# Substitutions in a minibinder for a NifB/NifX family protein

The target is a NifB/NifX family molybdenum-iron cluster-binding protein from a Marinimicrobia bacterium.

Target sequence: MIVCIPSDKNSLDSKVSDVFARCNYFIFFNTENSNVEIVDNSYKDSQSGAGVQATQLVIQKKAKAVIAKSVGPNAERIFSDSGIRIYKAVDGTVKDNIEKLIGNKLEEVSH

Starting binder: MSIADELEELLTKIFRIFLKEARKIEEESKDKEKAEKEIKRLYAIFLEIQKFLMEIAKEEAKKQ

In silico complex, binder last:
Amino acid sequence: MIVCIPSDKNSLDSKVSDVFARCNYFIFFNTENSNVEIVDNSYKDSQSGAGVQATQLVIQKKAKAVIAKSVGPNAERIFSDSGIRIYKAVDGTVKDNIEKLIGNKLEEVSH
Amino acid sequence: MSIADELEELLTKIFRIFLKEARKIEEESKDKEKAEKEIKRLYAIFLEIQKFLMEIAKEEAKKQ
């Protein structure tokens, strides 16, 4: 499956961003083939719509899960509607969190 | 609550309606190509609404 992780930098070795919708980069990782796609977040500084745009990108990229420290309530509602699972990120790198997801070591946010 | 926050919540409500309609079209359709065209049209309409509301947010920010 494809997993989306908000990241401070454009690398798997980056820290997971503290914020979802206004992160610097979205990293899309395919757990089946290890493909990585990194997208600059062009809405991180917008006055409005960052949450909707972030969720729209996740849906467009066909991700089925998000690993994040938190998501806003608007993003949470959209992910619930779309059947996209949210996993609570732990402190560490994007790579560390991906490995924990694959090993079933991340907590899923209920909904 | 700021105007930008109110616009974000409005955009979220609108987007959720479009997602619900898109899912209904996909679930009820027996013609996958027709369904994909209808969903694409819905998404294009949503993008125009979003552009309009984002422009309002930008103009409000410039007044500051």

None of these binders has been made or assayed; all structures and binding effects are predictions.

## Arginine in place of Tyr43, alanine in place of Phe46

The bottom line on this mutant is poorer predicted binding than the starting design. Both substitutions remove aromatic rings from the binder's second helix. Neither design settles convincingly on the target, so contacts cannot explain the loss.

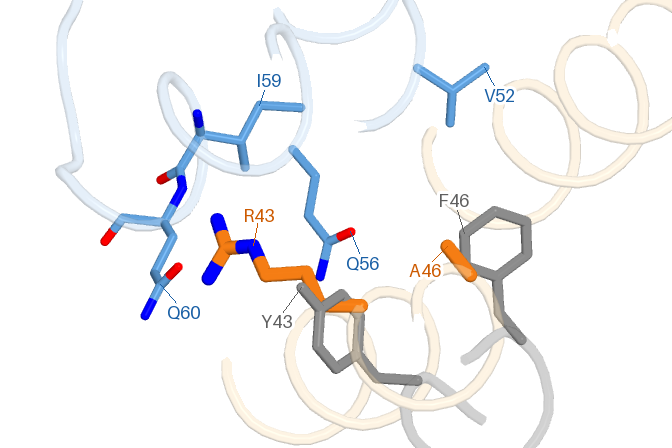
Arg43 and Ala46 with target Val52, Gln56, Ile59 and Gln60, showing old side chains in gray, new ones in orange and target residues in blue. Each close-up shows one of several predicted models, with close polar atoms joined by dashes; the text counts only contacts that most of the models share.

## Tyrosine in place of Glu8, leucine in place of Glu9

This pair weakens predicted affinity for the target. Two acids on the first helix become larger, more hydrophobic residues, and the binder's placement stays uncertain.

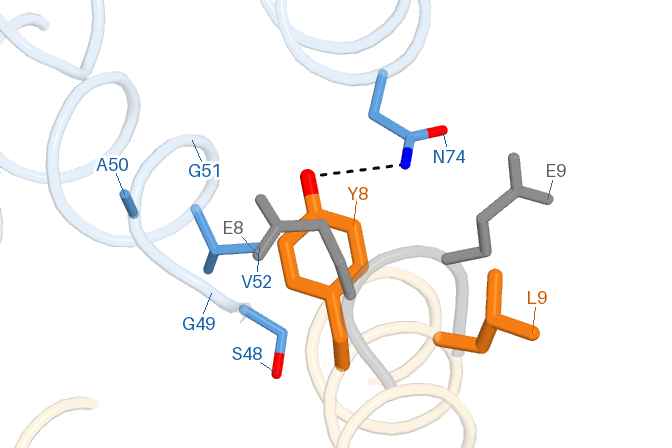
Tyr8 and Leu9 with target Ser48 through Val52 and Asn74.

## Arginine in place of Leu11, leucine in place of Met54

This mutant is predicted to bind less avidly than the starting design. The first helix gains a charge and the second a branched side chain, but no reliable binding mode emerges.

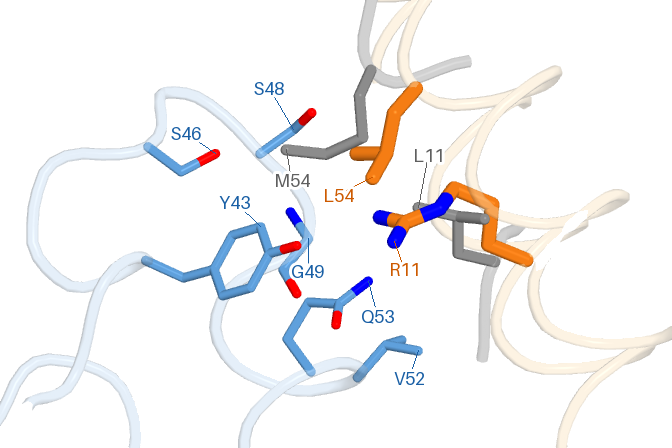
Arg11 and Leu54 with target Ser48, Gly49, Val52 and Gln53.

## Histidine in place of Arg16, leucine in place of Met54

These substitutions make the binder a worse partner in the model. Leu54 now accompanies a shorter, mostly neutral side chain on the first helix. With no dependable complex to inspect, the cause is unknown, and the starting design stays.

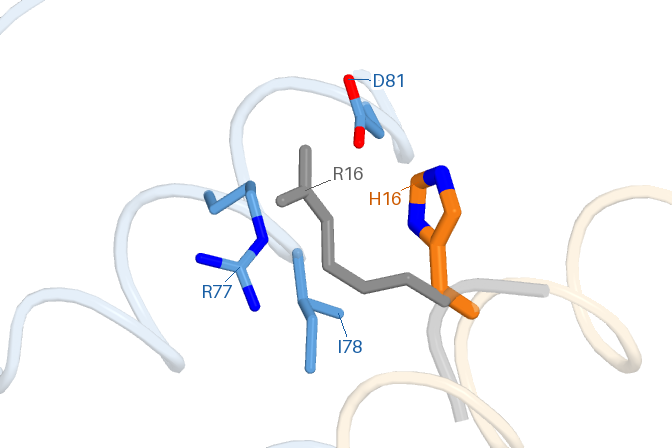
His16 with target Arg77, Ile78 and Asp81.

## Methionine in place of Leu11, arginine in place of Lys58

The thing to know about this pair is that it greatly strengthens the predicted interaction. A defined complex appears, with Met11 of the first helix lying against target Ser48 and Gly49, and Arg58 of the second grazing target Gln47. Flexible, unbranched methionine may fit this loop better than leucine, though the two effects cannot be separated. Both substitutions are carried forward.

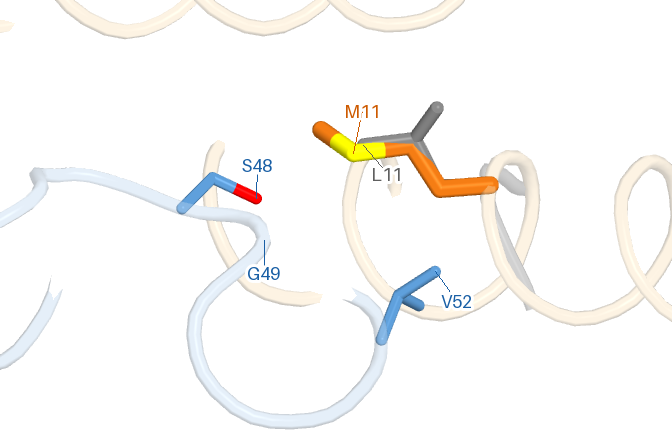
Met11 with target Ser48, Gly49 and Val52.

## Isoleucine in place of Glu8, asparagine in place of Phe46

The bottom line here is much poorer predicted binding, and the defined complex is lost. In the best design so far, Glu8 hydrogen-bonds to the target backbone from Gly49 through Val52, where a loop enters a helix, while Phe46 rests on target Val52 and Gln56. The first turn of a helix exposes amide groups that suit a carboxylate. Isoleucine cannot accept their hydrogen bonds, and asparagine offers little nonpolar surface, so either change could be responsible.

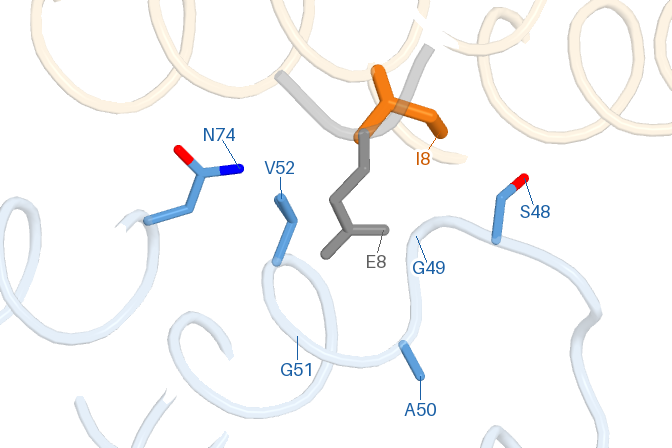
Ile8 with target Ser48 through Val52 and Asn74.

## Alanine in place of Arg23, leucine in place of Phe46

This pair sharply weakens predicted affinity. Arg23, on the first helix, donates a hydrogen bond to the backbone of target Asp81, which alanine cannot supply. Leu46 loses the ring's contact with target Val52 and only skims Gln56. New packing elsewhere, including binder Phe15 against target Thr55, apparently does not compensate.

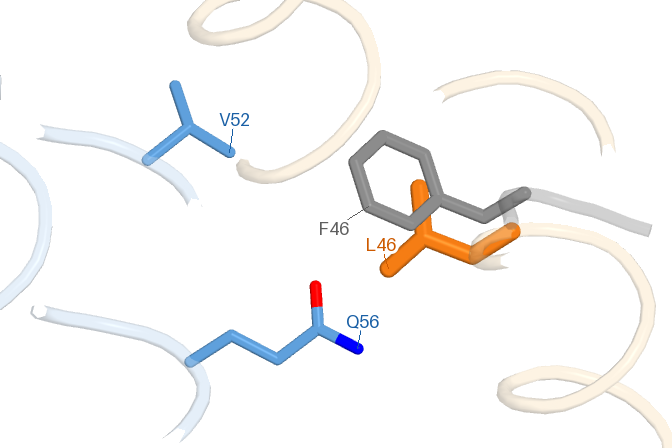
Leu46 with target Val52 and Gln56.

## Glutamine in place of Met54

The Gln54 mutant is expected to bind far more avidly than the best design so far. Methionine here rests on target Tyr43, whereas glutamine hydrogen-bonds to the backbone of target Ser48 and to Gln53. The binder's own Tyr43 also gains a hydrogen bond to target Gln60, although Glu8 loses two backbone partners. An amide, both donor and acceptor, seems well matched to this polar surface. Gln54 is kept.

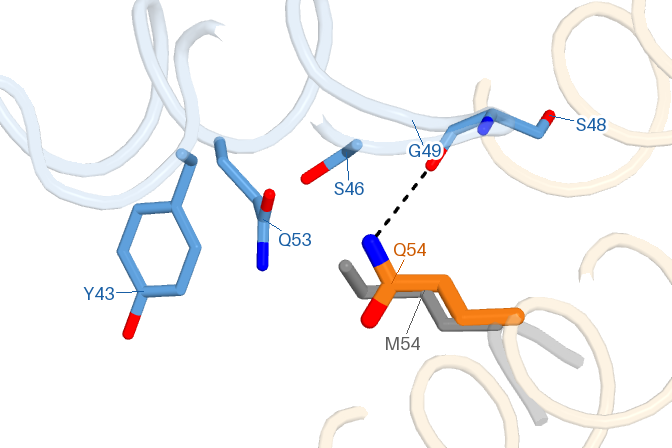
Gln54 with target Tyr43, Ser48 and Gln53.

## Serine in place of Glu8, arginine in place of Lys20

These substitutions make the binder bind much worse in the model. Ser8 hydrogen-bonds to target Ser48 and Gly49 but loses glutamate's bond to the Gly51 backbone and its packing on Gly49. Position 20, further along the first helix, makes no lasting contact with either side chain. Suspicion therefore falls on serine, which is short and uncharged.

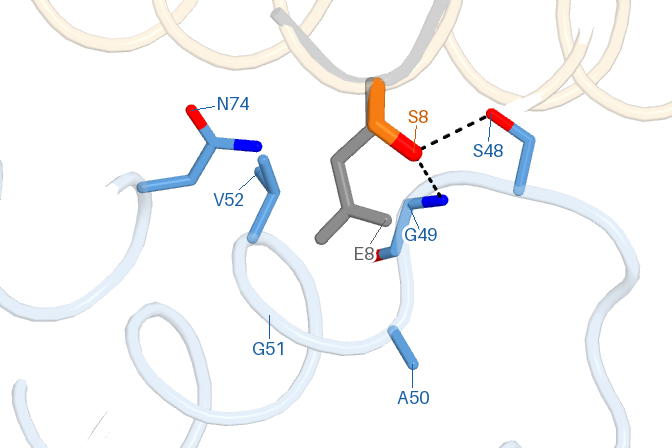
Ser8 with target Ser48 through Val52 and Asn74.

## Asparagine in place of Glu9, tyrosine in place of Gln50

What matters about this pair is that it greatly weakens the predicted interaction. Asn9 gains a hydrogen bond to target Asn74. On the second helix, Tyr50 gives up glutamine's bond to target Gln56 to pack against target Tyr43, Gly49 and Gln53 and bond to the Gly49 backbone. Meanwhile, the binder's Tyr43 and Gln54 lose their bonds to target Gln60 and Gln53, respectively. The bulky ring may be disturbing its neighbours' polar contacts.

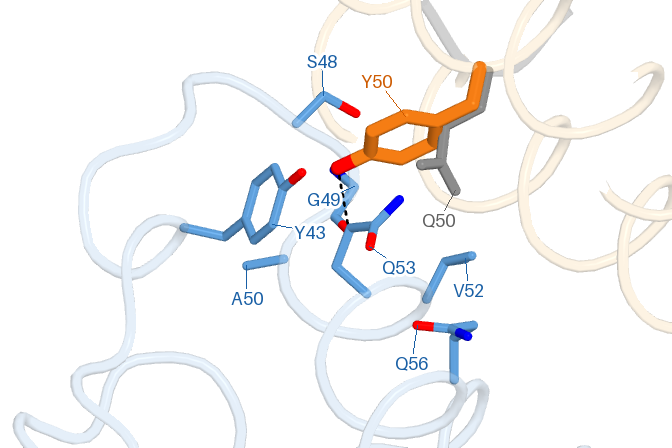
Tyr50 with target Tyr43, Gly49, Gln53 and Gln56.

## Aspartate in place of Glu8, leucine in place of Met11

The bottom line on this mutant is far poorer predicted binding. Aspartate keeps the charge and bonds to target Ser48 and Gly49, but no longer reaches Gly51. Leu11 only brushes the loop that methionine lies against, and hydrogen bonds from the second helix to target Gln56 and Gln60 disappear. Both substitutions shorten side chains facing one loop, so either could contribute.

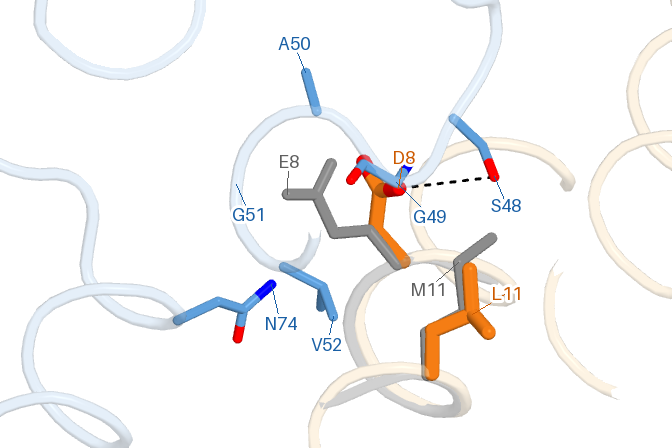
Asp8 and Leu11 with target Ser48 through Val52 and Asn74.

## Tryptophan in place of Arg16

This substitution markedly weakens predicted affinity. Arg16 forms a salt bridge with target Asp81 but also lies near the like charge of target Arg77. Tryptophan removes both interactions and packs on Arg77, Ile78 and Asp81, while binder Arg23 takes over the salt bridge. However, binder Thr12 loses its hydrogen bond to target Asn74 and its contact with Ile78, and Glu8 lets go of Gly51. The large indole may shift the first helix out of place.

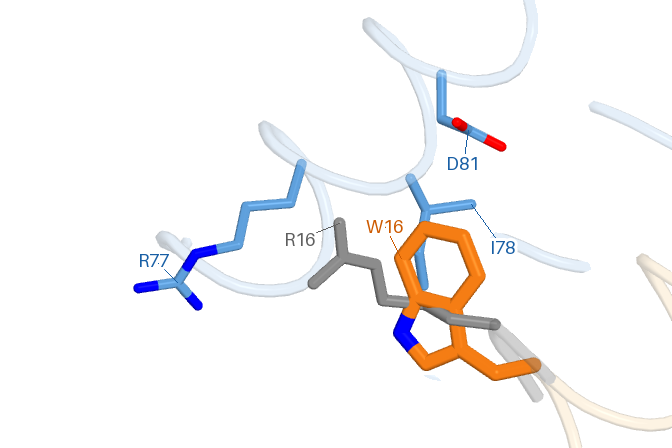
Trp16 with target Arg77, Ile78 and Asp81.

## Phenylalanine in place of Thr12, asparagine in place of Ala61

This mutant is predicted to bind far less avidly than the best design so far. Phe12 adds contacts with target Gly51 and Val52 but lacks the hydroxyl that bonds to Asn74. Asn61, late in the second helix, touches target Gln47 just as alanine does. Bonds from that helix to target Gln53 and Gln60 are lost, perhaps because the ring wedges the partners apart.

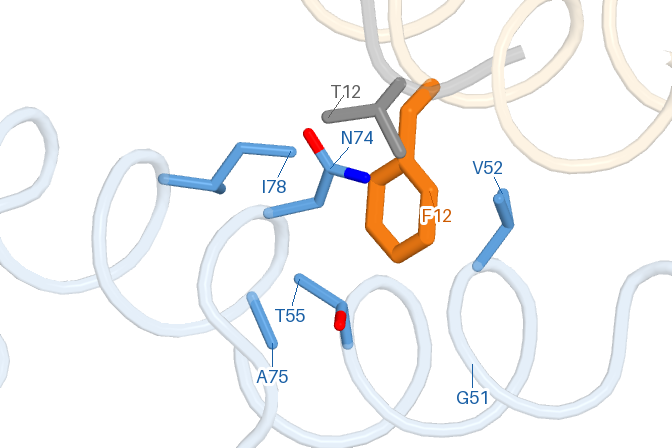
Phe12 with target Gly51, Val52, Asn74 and Ile78.

## Aspartate in place of Lys13, isoleucine in place of Arg16

Together these substitutions make the binder bind better in the model. Lys13 has no lasting target contact, whereas Asp13 forms a salt bridge with target Arg77. Ile16 packs on target Arg77, Ile78 and Asp81, and binder Arg23 pairs with Asp81. Isoleucine touches the same residues as tryptophan, but Thr12 keeps its contacts. Compact packing and better charge matching around Arg77 plausibly both help, though neither is tested alone. Both substitutions are carried forward.

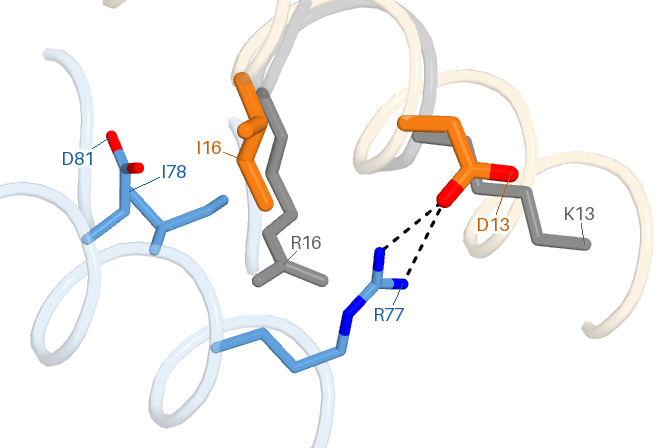
Asp13 and Ile16 with target Arg77, Ile78 and Asp81.

## Isoleucine in place of Arg23

The point about Ile23 is that it weakens the predicted interaction. The salt bridge with target Asp81 disappears, and isoleucine finds no stable contact of its own. With Arg16 already replaced, Asp81 probably depends on this position for a positive partner.

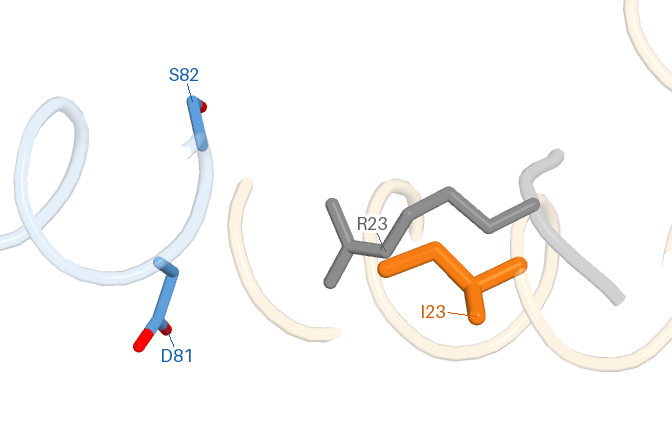
Ile23 with target Asp81 and Ser82.

## Isoleucine in place of Leu19, lysine in place of Gln54

The bottom line on this pair is much poorer predicted binding. Ile19, on the first helix, preserves leucine's contact with target Ile59. Lys54 loses both of glutamine's hydrogen bonds, and binder Ala4 and Glu8 lose their backbone bonds to target Ser48. Lysine, which is charged and cannot accept a hydrogen bond, is the likelier cause.

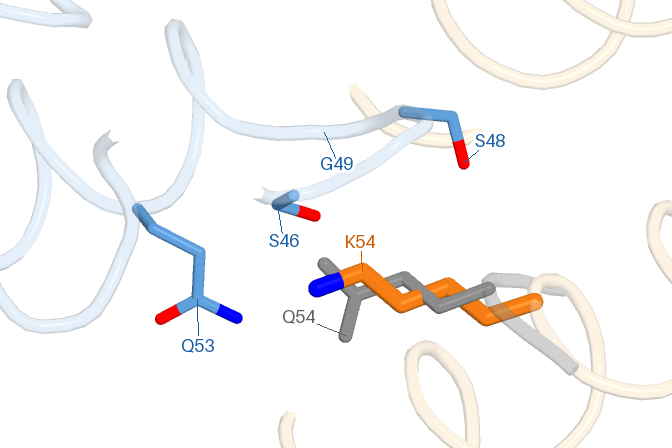
Lys54 with target Ser46, Ser48, Gly49 and Gln53.

## Lysine in place of Phe15

This substitution greatly weakens predicted affinity. Phe15 reaches from the first helix into a largely hydrophobic patch of target Val52, Gln56, Ile59 and Ile78. Lysine hydrogen-bonds to Gln56 but loses Ile59, while binder Tyr43 loses its bond to Gln56 and Glu8 its bond to Gly49. Replacing a broad ring with a narrow, charged chain probably costs more than one hydrogen bond repays.

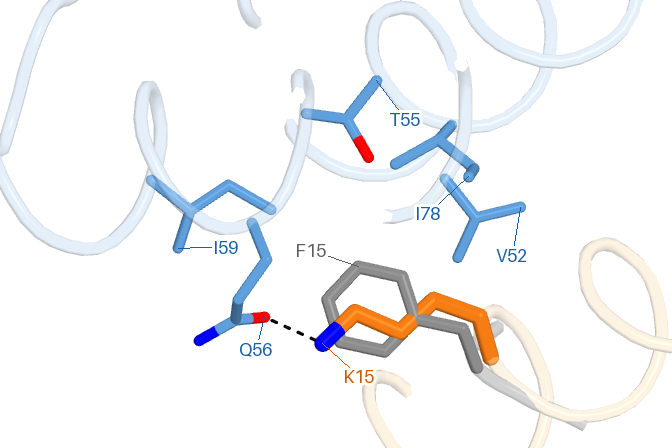
Lys15 with target Val52, Gln56, Ile59 and Ile78.

## Aspartate in place of Glu8, tyrosine in place of Phe15

This mutant is expected to bind about as well as the best design so far, which stays unchanged. Tyrosine preserves all the packing partners of phenylalanine. Asp8 keeps the bond to target Gly49 but gives up Gly51 and the backbone bond to Ser48. Aspartate thus appears tolerable here, unless tyrosine masks its cost, which hints that Leu11 contributed to the earlier loss with Asp8.

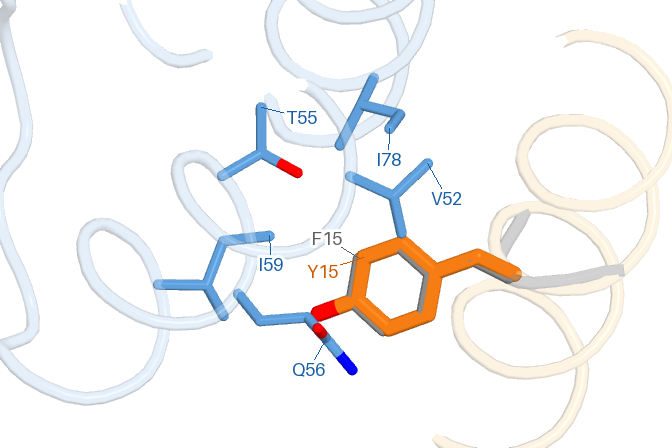
Tyr15 with target Val52, Gln56, Ile59 and Ile78.

## Aspartate in place of Glu8, glutamate in place of Leu19

These substitutions make the binder bind much worse in the model. Asp8 behaves as in the previous mutant, which points toward Glu19. Glutamate still touches target Ile59, but presumably pays to shed water beside that nonpolar side chain. Binder Tyr43 also loses its bond to target Gln56, and a new salt bridge from binder Lys20 to target Asp81 does not rescue the design.

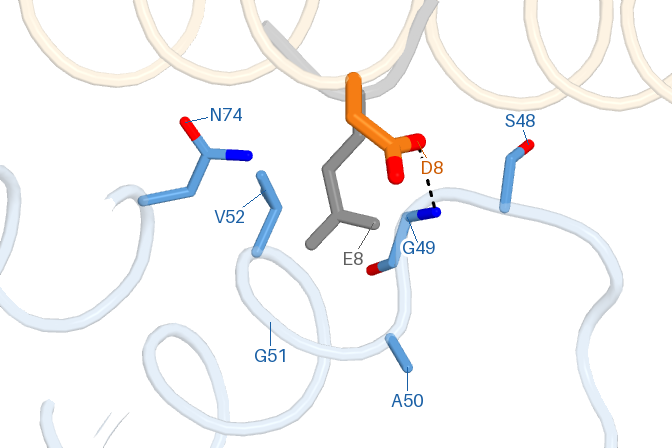
Asp8 with target Ser48 through Val52 and Asn74.

## What this target wants from a binder

The best design overall carries Met11, Asp13, Ile16, Gln54 and Arg58. It forms a confidently modelled interface and is predicted to bind far better than the starting design.

Final binder: MSIADELEELMTDIFIIFLKEARKIEEESKDKEKAEKEIKRLYAIFLEIQKFLQEIAREEAKKQ

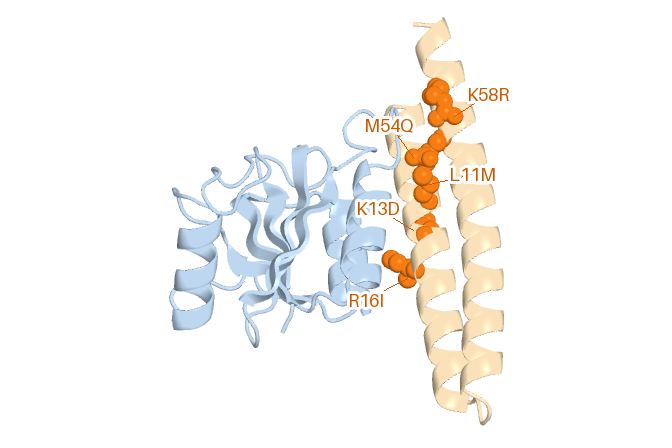
The final complex, with the target in pale blue, the binder in pale orange and the substituted side chains as orange spheres.

The predictions favor a first helix that carries most of the interface. It offers an acid at position 8 for the target backbone around Gly49, methionine at 11 against the adjoining loop, and a small hydroxyl-bearing residue at 12 for target Asn74. An aromatic ring at 15 and aliphatic side chains at 16 and 19 cover target Val52, Ile59 and Ile78. Beside them, Asp13 and Arg23 answer the charges of target Arg77 and Asp81.

On the second helix, the predictions favor glutamine at 54 for target Ser48 and Gln53, while binder Tyr43 bonds to target Gln56 and Gln60, and Arg58 and Ala61 rest against target Gln47.

They disfavor lysine at 15, tryptophan at 16 and loss of the charge at 23. Paired substitutions also argue, less certainly, against uncharged residues at 8, rings at 12 or 50, charges at 19 or 54, and replacing Phe46. Extra contacts appear to be worth little when they displace established hydrogen bonds.